# Fitting a nanobody to the TATA-box-binding protein of Thermococcus

A surface built largely of β-strands offers few backbone groups to pair with, so a binder must mostly work with the side chains it displays. At this site on the TATA-box-binding protein of Thermococcus, valines, leucine and phenylalanines lay among polar and charged groups. The chemical problem was to cover the nonpolar surface without leaving buried polar atoms short of partners.

Target: MLIAMEYKIVNIVVSGHLGSQINLEKLLELDNFSYDPEYYHGGYLRLSNGLSVTIYRTGKYIIPGVKRLEDIEPSFDEMIRYLSKLIDVSNAEKPKIRNLVISGKLEEKLSLEELAIKLPNVEYDPEQFPGLILKFNKSLTVLLFNSGRFVVVGAKSLEEAENAIKKLKKLLKS

Starting nanobody: QVQLVETGGGLVQPGGSLRLSCTASGFAYTMFFATWYRQAPGKQRELVAVITSAIDEINYTDSVRGRFTISRDNTKNMVYLQMNSLKPEDTAVYYCNVNLLSSWGQGTQVTVSS

Computed backbone of the complex, before any changes:
Amino acid sequence: MLIAMEYKIVNIVVSGHLGSQINLEKLLELDNFSYDPEYYHGGYLRLSNGLSVTIYRTGKYIIPGVKRLEDIEPSFDEMIRYLSKLIDVSNAEKPKIRNLVISGKLEEKLSLEELAIKLPNVEYDPEQFPGLILKFNKSLTVLLFNSGRFVVVGAKSLEEAENAIKKLKKLLKS
Amino acid sequence: QVQLVETGGGLVQPGGSLRLSCTASGFAYTMFFATWYRQAPGKQRELVAVITSAIDEINYTDSVRGRFTISRDNTKNMVYLQMNSLKPEDTAVYYCNVNLLSSWGQGTQVTVSS
């Protein structure tokens, strides 16, 4: 394609439900689980791949820090293997992507000051944050830096993140 | 809900050092943005340092560059600010933030006086 742009997946957050309420204190029998309600109302399960799953009494679980789409299901399967030793997880939902984050670099340097004047729905205050914040919708945001580096946050799929990059490039044309 | 707790402030002489810590309890996501701000009495909160790990960049406001160092530990949900060569102008309440959250902690007071 005429506009090739290098980017990488920085982070994927997935979540779902275990299907029932969870006694977090029972999960302390696992060596790789921690829970201190005076600190936080959720517990943390450490997986062998280095990820930590947050588990709530309601049965909600969150797996942040996933680096590749293909790691999602193995991480879920490992979580289920540990939990099934102690609780019923037969109704657990497969995880859904809640936030896919990519970063990349445009081919040219930018004037964020000029862009803040020209573009709708942007926030730029370098005394508060060095990047320009461009909100595409409720969940999809692009952060843009003077260097031409960018971050897309809040995508629910890789396709959505890639479409955000395309929209960004169109907005940057004079 | 994420709870931000800042610690490590105190009274120090000019030229001294302090290390601030920030715990982001209840934060279930990777910290790809970590910031320190400060607010002196009667002034607006101002940026001190940003680590944008999503693009491997660190930025400092000019007045602290070379003296302060921001860092983080994702495994402990911790953000740090090492402050060296402190000056009276650094006197303020210091606040952390992660991933541009709209909620704030109580901050930690740093007082630099001779």
């Amino acid at each position: 394609m005429l506009i090739a742009m290098e980017y990488k997946i920085v982070n994927i957050v997935v979540s779902g439900h275990l299907g029932s309420q969870i006694n977090l204190e029972k999960l302390l029998e696992l060596d790789n689980f921690s829970y201190d309600p005076e600190y936080y109302h959720g517990g943390y399960l450490r997986l062998s791949n280095g990820l930590s799953v947050t588990i709530y009494r309601t049965g909600k679980y969150i797996i942040p820090g996933v680096k590749r789409l293909e790691d999602i299901e193995p991480s879920f399967d490992e979580m289920i293997r540990y939990l099934s030793k102690l609780i019923d997880v037969s109704n657990a939902e497969k995880p859904k992507i809640r936030n896919l984050v990519i970063s990349g670099k445009l081919e040219e340097k930018l004037s964020l000051e000029e862009l803040a004047i020209k573009l709708p729905n942007v926030e730029y205050d370098p005394e508060q944050f060095p990047g320009l914040i461009l909100k595409f919708n409720k969940s999809l945001t692009v952060l843009l830096f003077n260097s031409g580096r960018f971050v897309v946050v809040g995508a629910k799929s890789l396709e959505e993140a890639e479409n955000a990059i395309k929209k960004l490039k169109k907005l940057l044309k004079s | 809900q994420v709870q931000l707790v800042e610690t490590g402030g105190g009274l120090v002489q000019p030229g001294g050092s302090l290390r601030l810590s920030c715990t982001a309890s209840g934060f279930a996501y990777t910290m790809f943005f970590a910031t320190w701000y400060r607010q002196a009495p009667g002034k607006q909160r101002e940026l001190v340092a940003v680590i944008t790990s999503a693009i491997d960049e660190i930025n400092y406001t000019d007045s602290v560059r070379g003296r302060f160092t921001i860092s983080r530990d994702n495994t402990k949900n911790m953000v740090y600010l090492q402050m060296n060569s402190l000056k009276p102008e650094d006197t303020a309440v210091y606040y952390c933030n992660v991933n541009l959250l709209s909620s704030w902690g109580q901050g930690t007071q740093v007082t630099v006086s001779s």

Numbering runs sequentially along each chain and follows no antibody scheme. All structures were computed, and every outcome comes from a predicted interface score that no experiment has checked. Each candidate carried one binder edit and was compared with the incumbent, the best design up to that point.

## 1. A28V

A28V, in CDR1, ranked about level with the starting design, which remained the incumbent. Alanine grazed target I62 and P64, while valine brushed target S52, T54 and P64. The added methyl groups made no substantial packing contact.

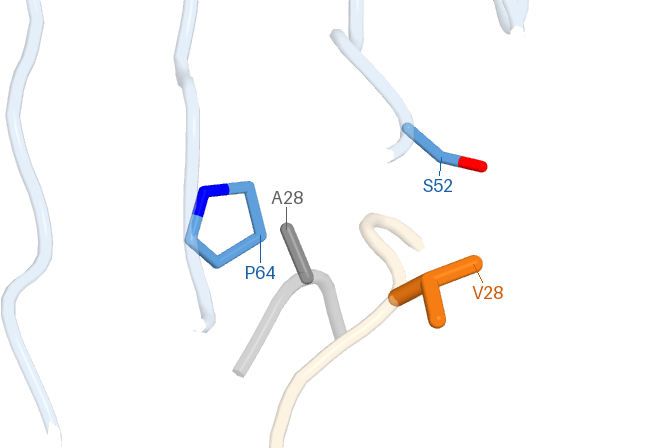
A28V near target S52 and P64, with the old binder laid onto the new pose, the old side chain gray, the new one orange and target residues blue. These views use one predicted model apiece and draw its polar contacts as dashes; the text follows the consensus of the predictions, so the two can differ.

## 2. F32L

F32L, also in CDR1, was superior by the score and became the incumbent. Phenylalanine had rested against target V101 and V153, whereas leucine kept only V101. The shorter contact list did not explain the gain, but a smaller aliphatic group may have sat more comfortably on these strands than a rigid ring.

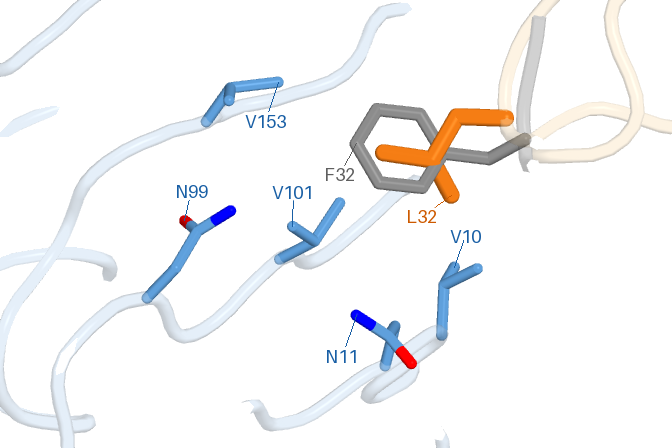
F32L with target V10, N11, N99, V101 and V153.

## 3. T52I

The CDR2 edit T52I ranked better and was carried forward. Both residues lay against target F145, and elsewhere binder N59 lost its packing with target P130. Isoleucine retains threonine's β-branch but replaces the hydroxyl with hydrocarbon, which probably suited the aromatic partner.

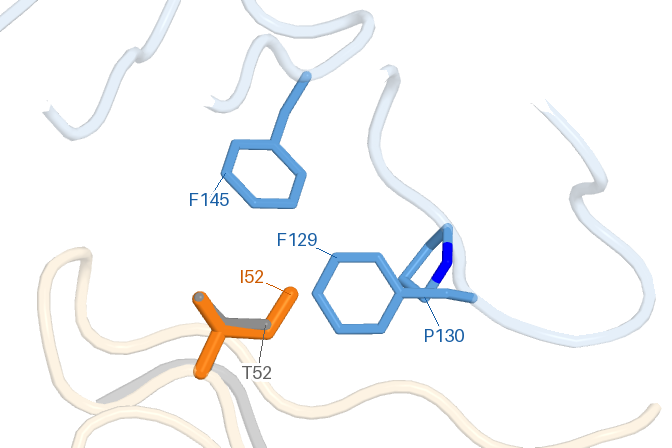
T52I with target F129, P130 and F145.

## 4. N59Y

N59Y, further along CDR2, was expected neither to help nor to hurt and was not kept. Tyrosine turned a glancing contact with target P130 into real packing, and binder E57 gained packing and a salt bridge with target R149. These additions brought no net advantage.

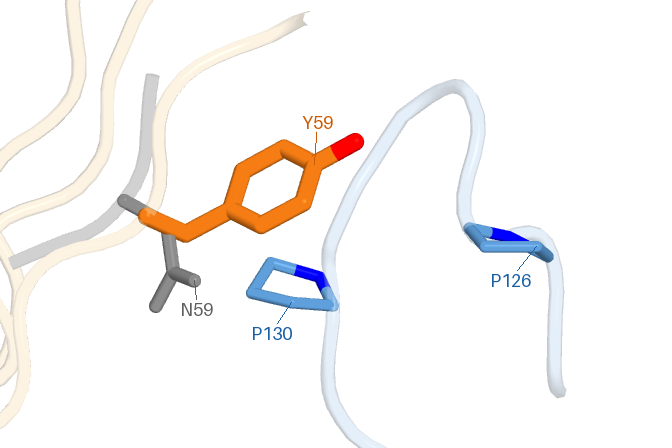
N59Y with target P126 and P130.

## 5. E57K

E57K reversed a charge in CDR2 and ranked worse, so glutamate stayed. Its carboxylate had hydrogen-bonded to target S147, while lysine found no stable partner. The lost bond and a positive charge near target R149 were possible costs, but this comparison could not establish either as the cause.

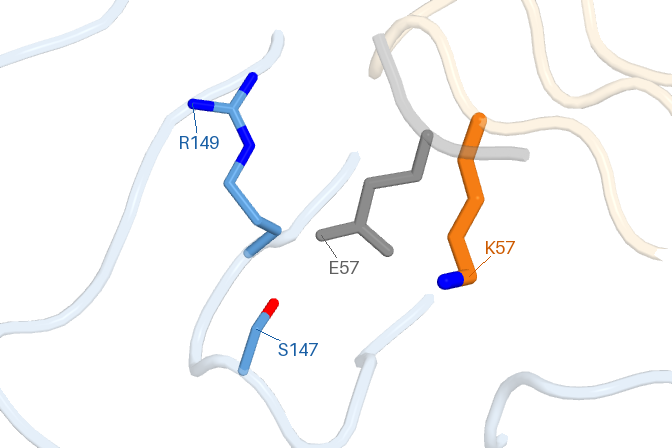
E57K with target S147 and R149.

## 6. A54P

With A54P in CDR2, the candidate was superior by the score and took over as incumbent. Like alanine, proline packed against target V151 and made a backbone hydrogen bond to target S103. Since the contacts were unchanged, one possible explanation is that the ring held the loop in a suitable shape while leaving its carbonyl available.

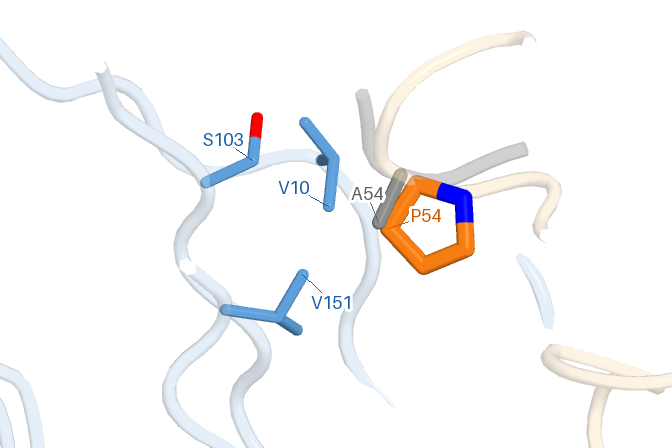
A54P with target V10, S103 and V151.

## 7. E57R

E57R left the ranking essentially unchanged and was set aside. Arginine, like lysine, gave up the hydrogen bond to target S147 and made no lasting contact. Neither that loss nor positive charge alone could therefore account for lysine's penalty, and the contacts did not distinguish the two.

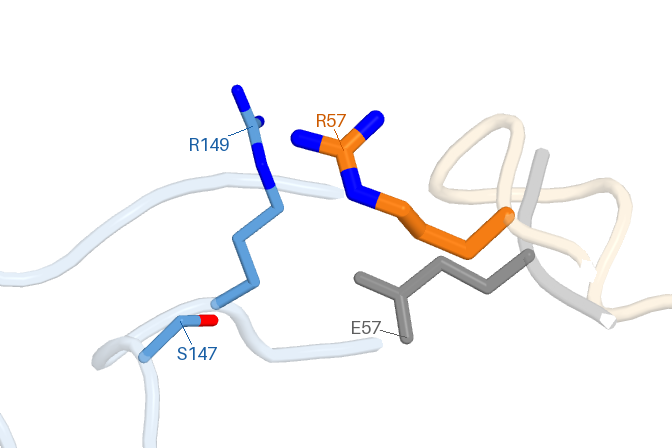
E57R with target S147 and R149.

## 8. Y29V

The CDR1 edit Y29V was comparable by the score, and the incumbent stood. Tyrosine had leaned on target V13, whereas valine only skimmed target P64. The ring's contact apparently contributed little.

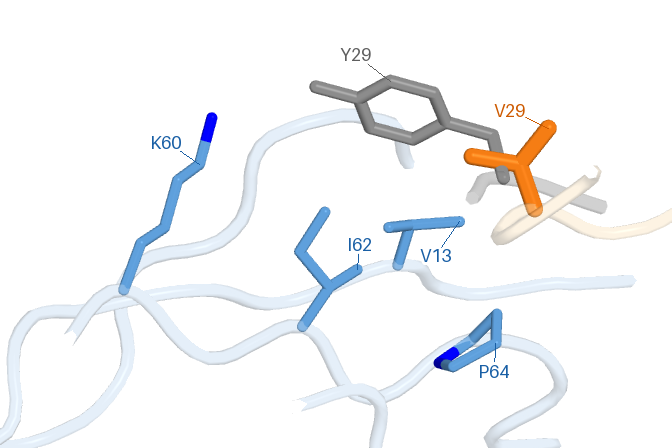
Y29V with target V13, K60, I62 and P64.

## 9. I52K

I52K was expected to hurt and was dropped. Lysine retained isoleucine's contact with target F145 and also reached target P130. It likely paid for bringing a charge to this nonpolar patch, consistent with isoleucine's earlier advantage over polar threonine.

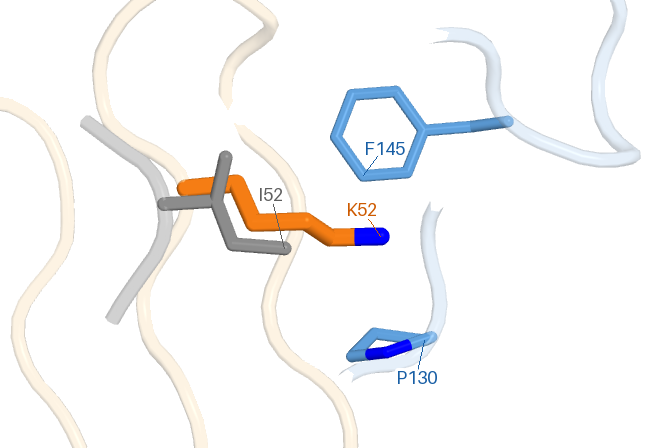
I52K with target P130 and F145.

## 10. A34V

A34V, in CDR1, ranked much like the incumbent and was not adopted. Neither side chain made a persistent contact with the target, so the extra bulk had little apparent bearing on the interface.

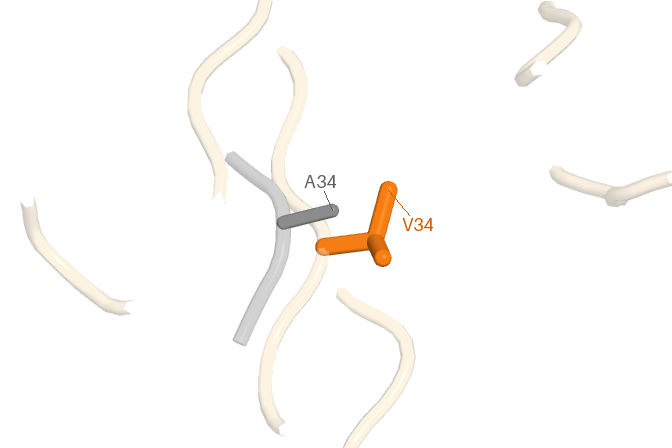
A34V, with no target residue close enough to be drawn.

## 11. N59D

N59D made no appreciable difference by the score, and asparagine remained. In this incumbent it packed against target P130, which aspartate only grazed, while binder framework residue S25 picked up a contact with target Y39. The position seemed to tolerate a negative charge.

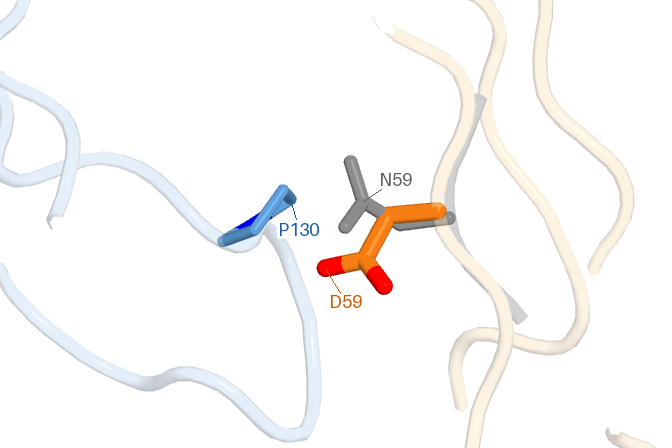
N59D with target P130.

## 12. L100G

The CDR3 edit L100G ranked far worse and was rejected. Leucine had packed against target F129, and with glycine the complex could no longer be modelled with confidence. Losing the hydrophobic side chain, perhaps along with loosening the short loop, may have removed an anchor, but the uncertain pose allowed no detailed reading.

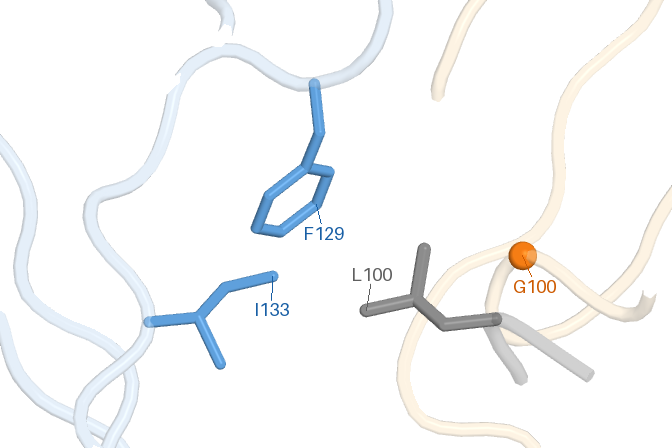
L100G with target F129 and I133.

## 13. N59T

N59T ranked alongside the incumbent without replacing it. Threonine lay against target P130 just as asparagine had. With tyrosine and aspartate also neutral, this position appeared indifferent to considerable changes in size and charge.

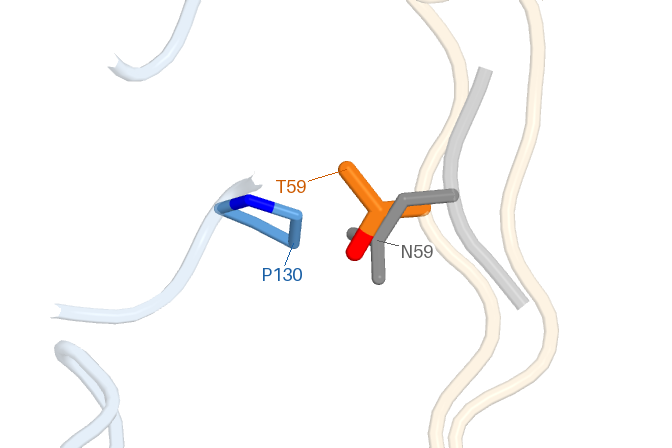
N59T with target P130.

## 14. L32F

L32F restored the original CDR1 residue and was inferior by the score, so leucine was retained. Phenylalanine kept target V101 and added a contact with target N11. Leucine had now ranked above it in two backgrounds, suggesting that fit mattered more here than reach.

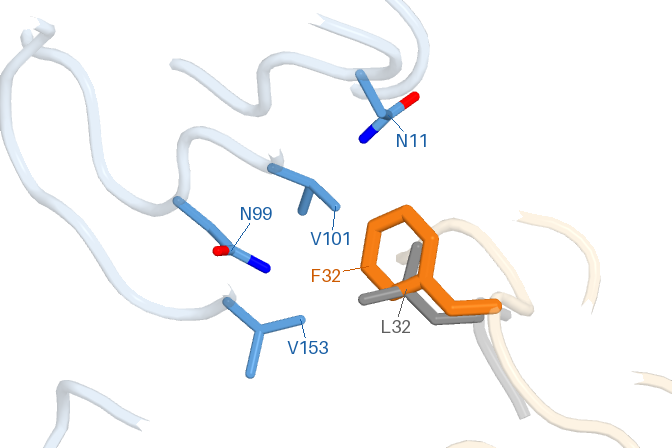
L32F with target N11, N99, V101 and V153.

## 15. L100Y

L100Y was expected to hurt and was not carried forward. Tyrosine still packed against target F129, so no lost partner explained the decline. Taken with glycine, the result suggested a need for a medium-sized nonpolar side chain, with tyrosine perhaps too bulky or too polar.

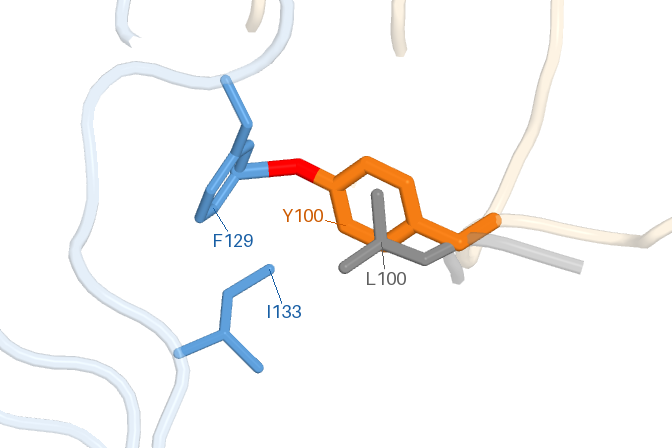
L100Y with target F129 and I133.

## 16. I55L

The CDR2 edit I55L tied with the incumbent, which stayed. Leucine preserved the packing against target F145 and R149, adding a contact with target V151 and a backbone hydrogen bond to R149. Meanwhile, binder E57 exchanged its hydrogen bond to target S147 for a salt bridge with R149. Either isomer seemed to serve.

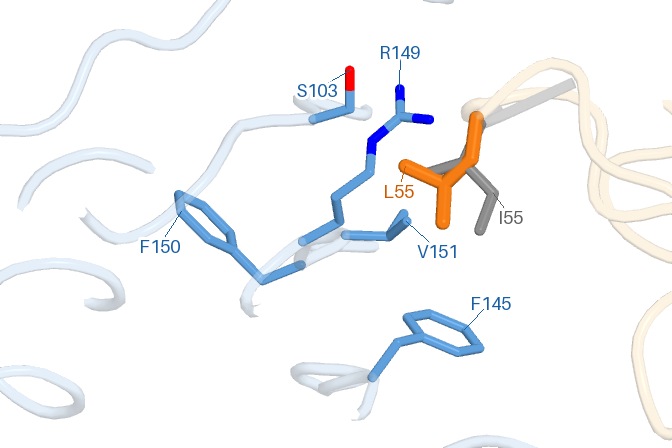
I55L with target S103, F145, R149, F150 and V151.

## 17. F33N

F33N, in CDR1, was far inferior by the score and was discarded. Phenylalanine had spanned target F129 and L143, whereas asparagine reached only F129. Binder P54 also lost its backbone hydrogen bond to target S103 and gained a contact with target V10. A small polar amide probably could not fill the ring's hydrophobic seat, and the disturbance appeared to extend to CDR2.

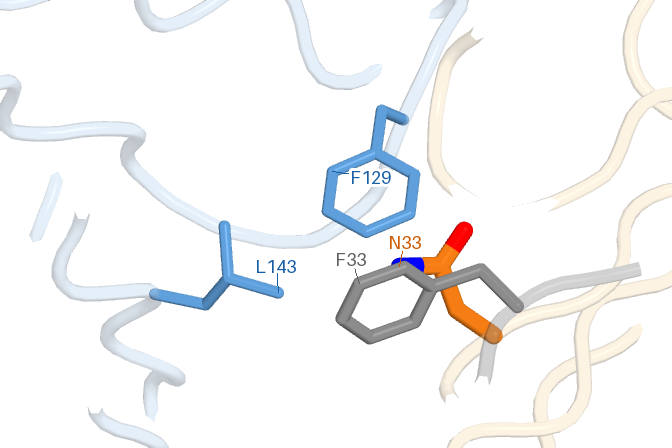
F33N with target F129 and L143.

## The final design and what the predictions favored

The best design was candidate 6, carrying F32L/T52I/A54P. It ranked far better than the start, and its interface was predicted with confidence.

Final nanobody: QVQLVETGGGLVQPGGSLRLSCTASGFAYTMLFATWYRQAPGKQRELVAVIISPIDEINYTDSVRGRFTISRDNTKNMVYLQMNSLKPEDTAVYYCNVNLLSSWGQGTQVTVSS

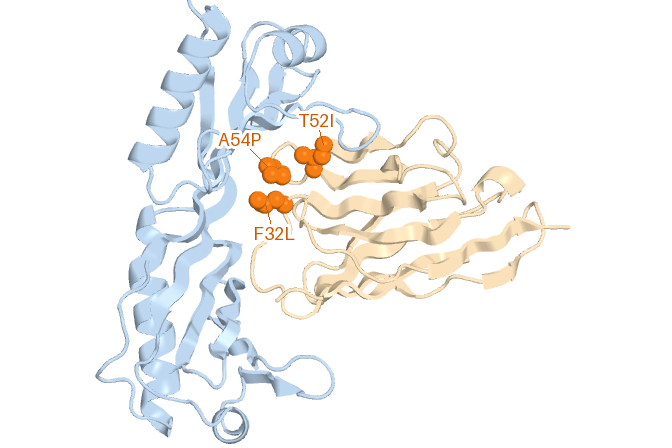
The whole final complex, with the target pale blue, the binder pale orange and the side chains that differ from the start as orange spheres.

The predictions favored well-fitted hydrophobic side chains. Binder F33, against target F129 and L143, and binder L100, against target F129, appeared to carry the interface, since shrinking either brought the largest penalties. Around them, the preferred binder residues were leucine at 32 on target V101, isoleucine at 52 on target F145, and proline at 54 beside target S103 and V151. Binder position 55 accepted isoleucine or leucine.

The final model also held hydrogen bonds from binder T30 to target N11 and G65, and from binder framework residues Y37, R45 and L47 to the target loop at E127 and Q128, although no edit tested them. Binder positions 28, 29, 34 and 59 tolerated the substitutions tried.

The predictions argued against asparagine at binder position 33, glycine or tyrosine at 100, phenylalanine at 32, and lysine at 52 or 57. Extra contacts alone were a poor guide, and the computed gains came from modest changes of shape and polarity at positions already touching the target.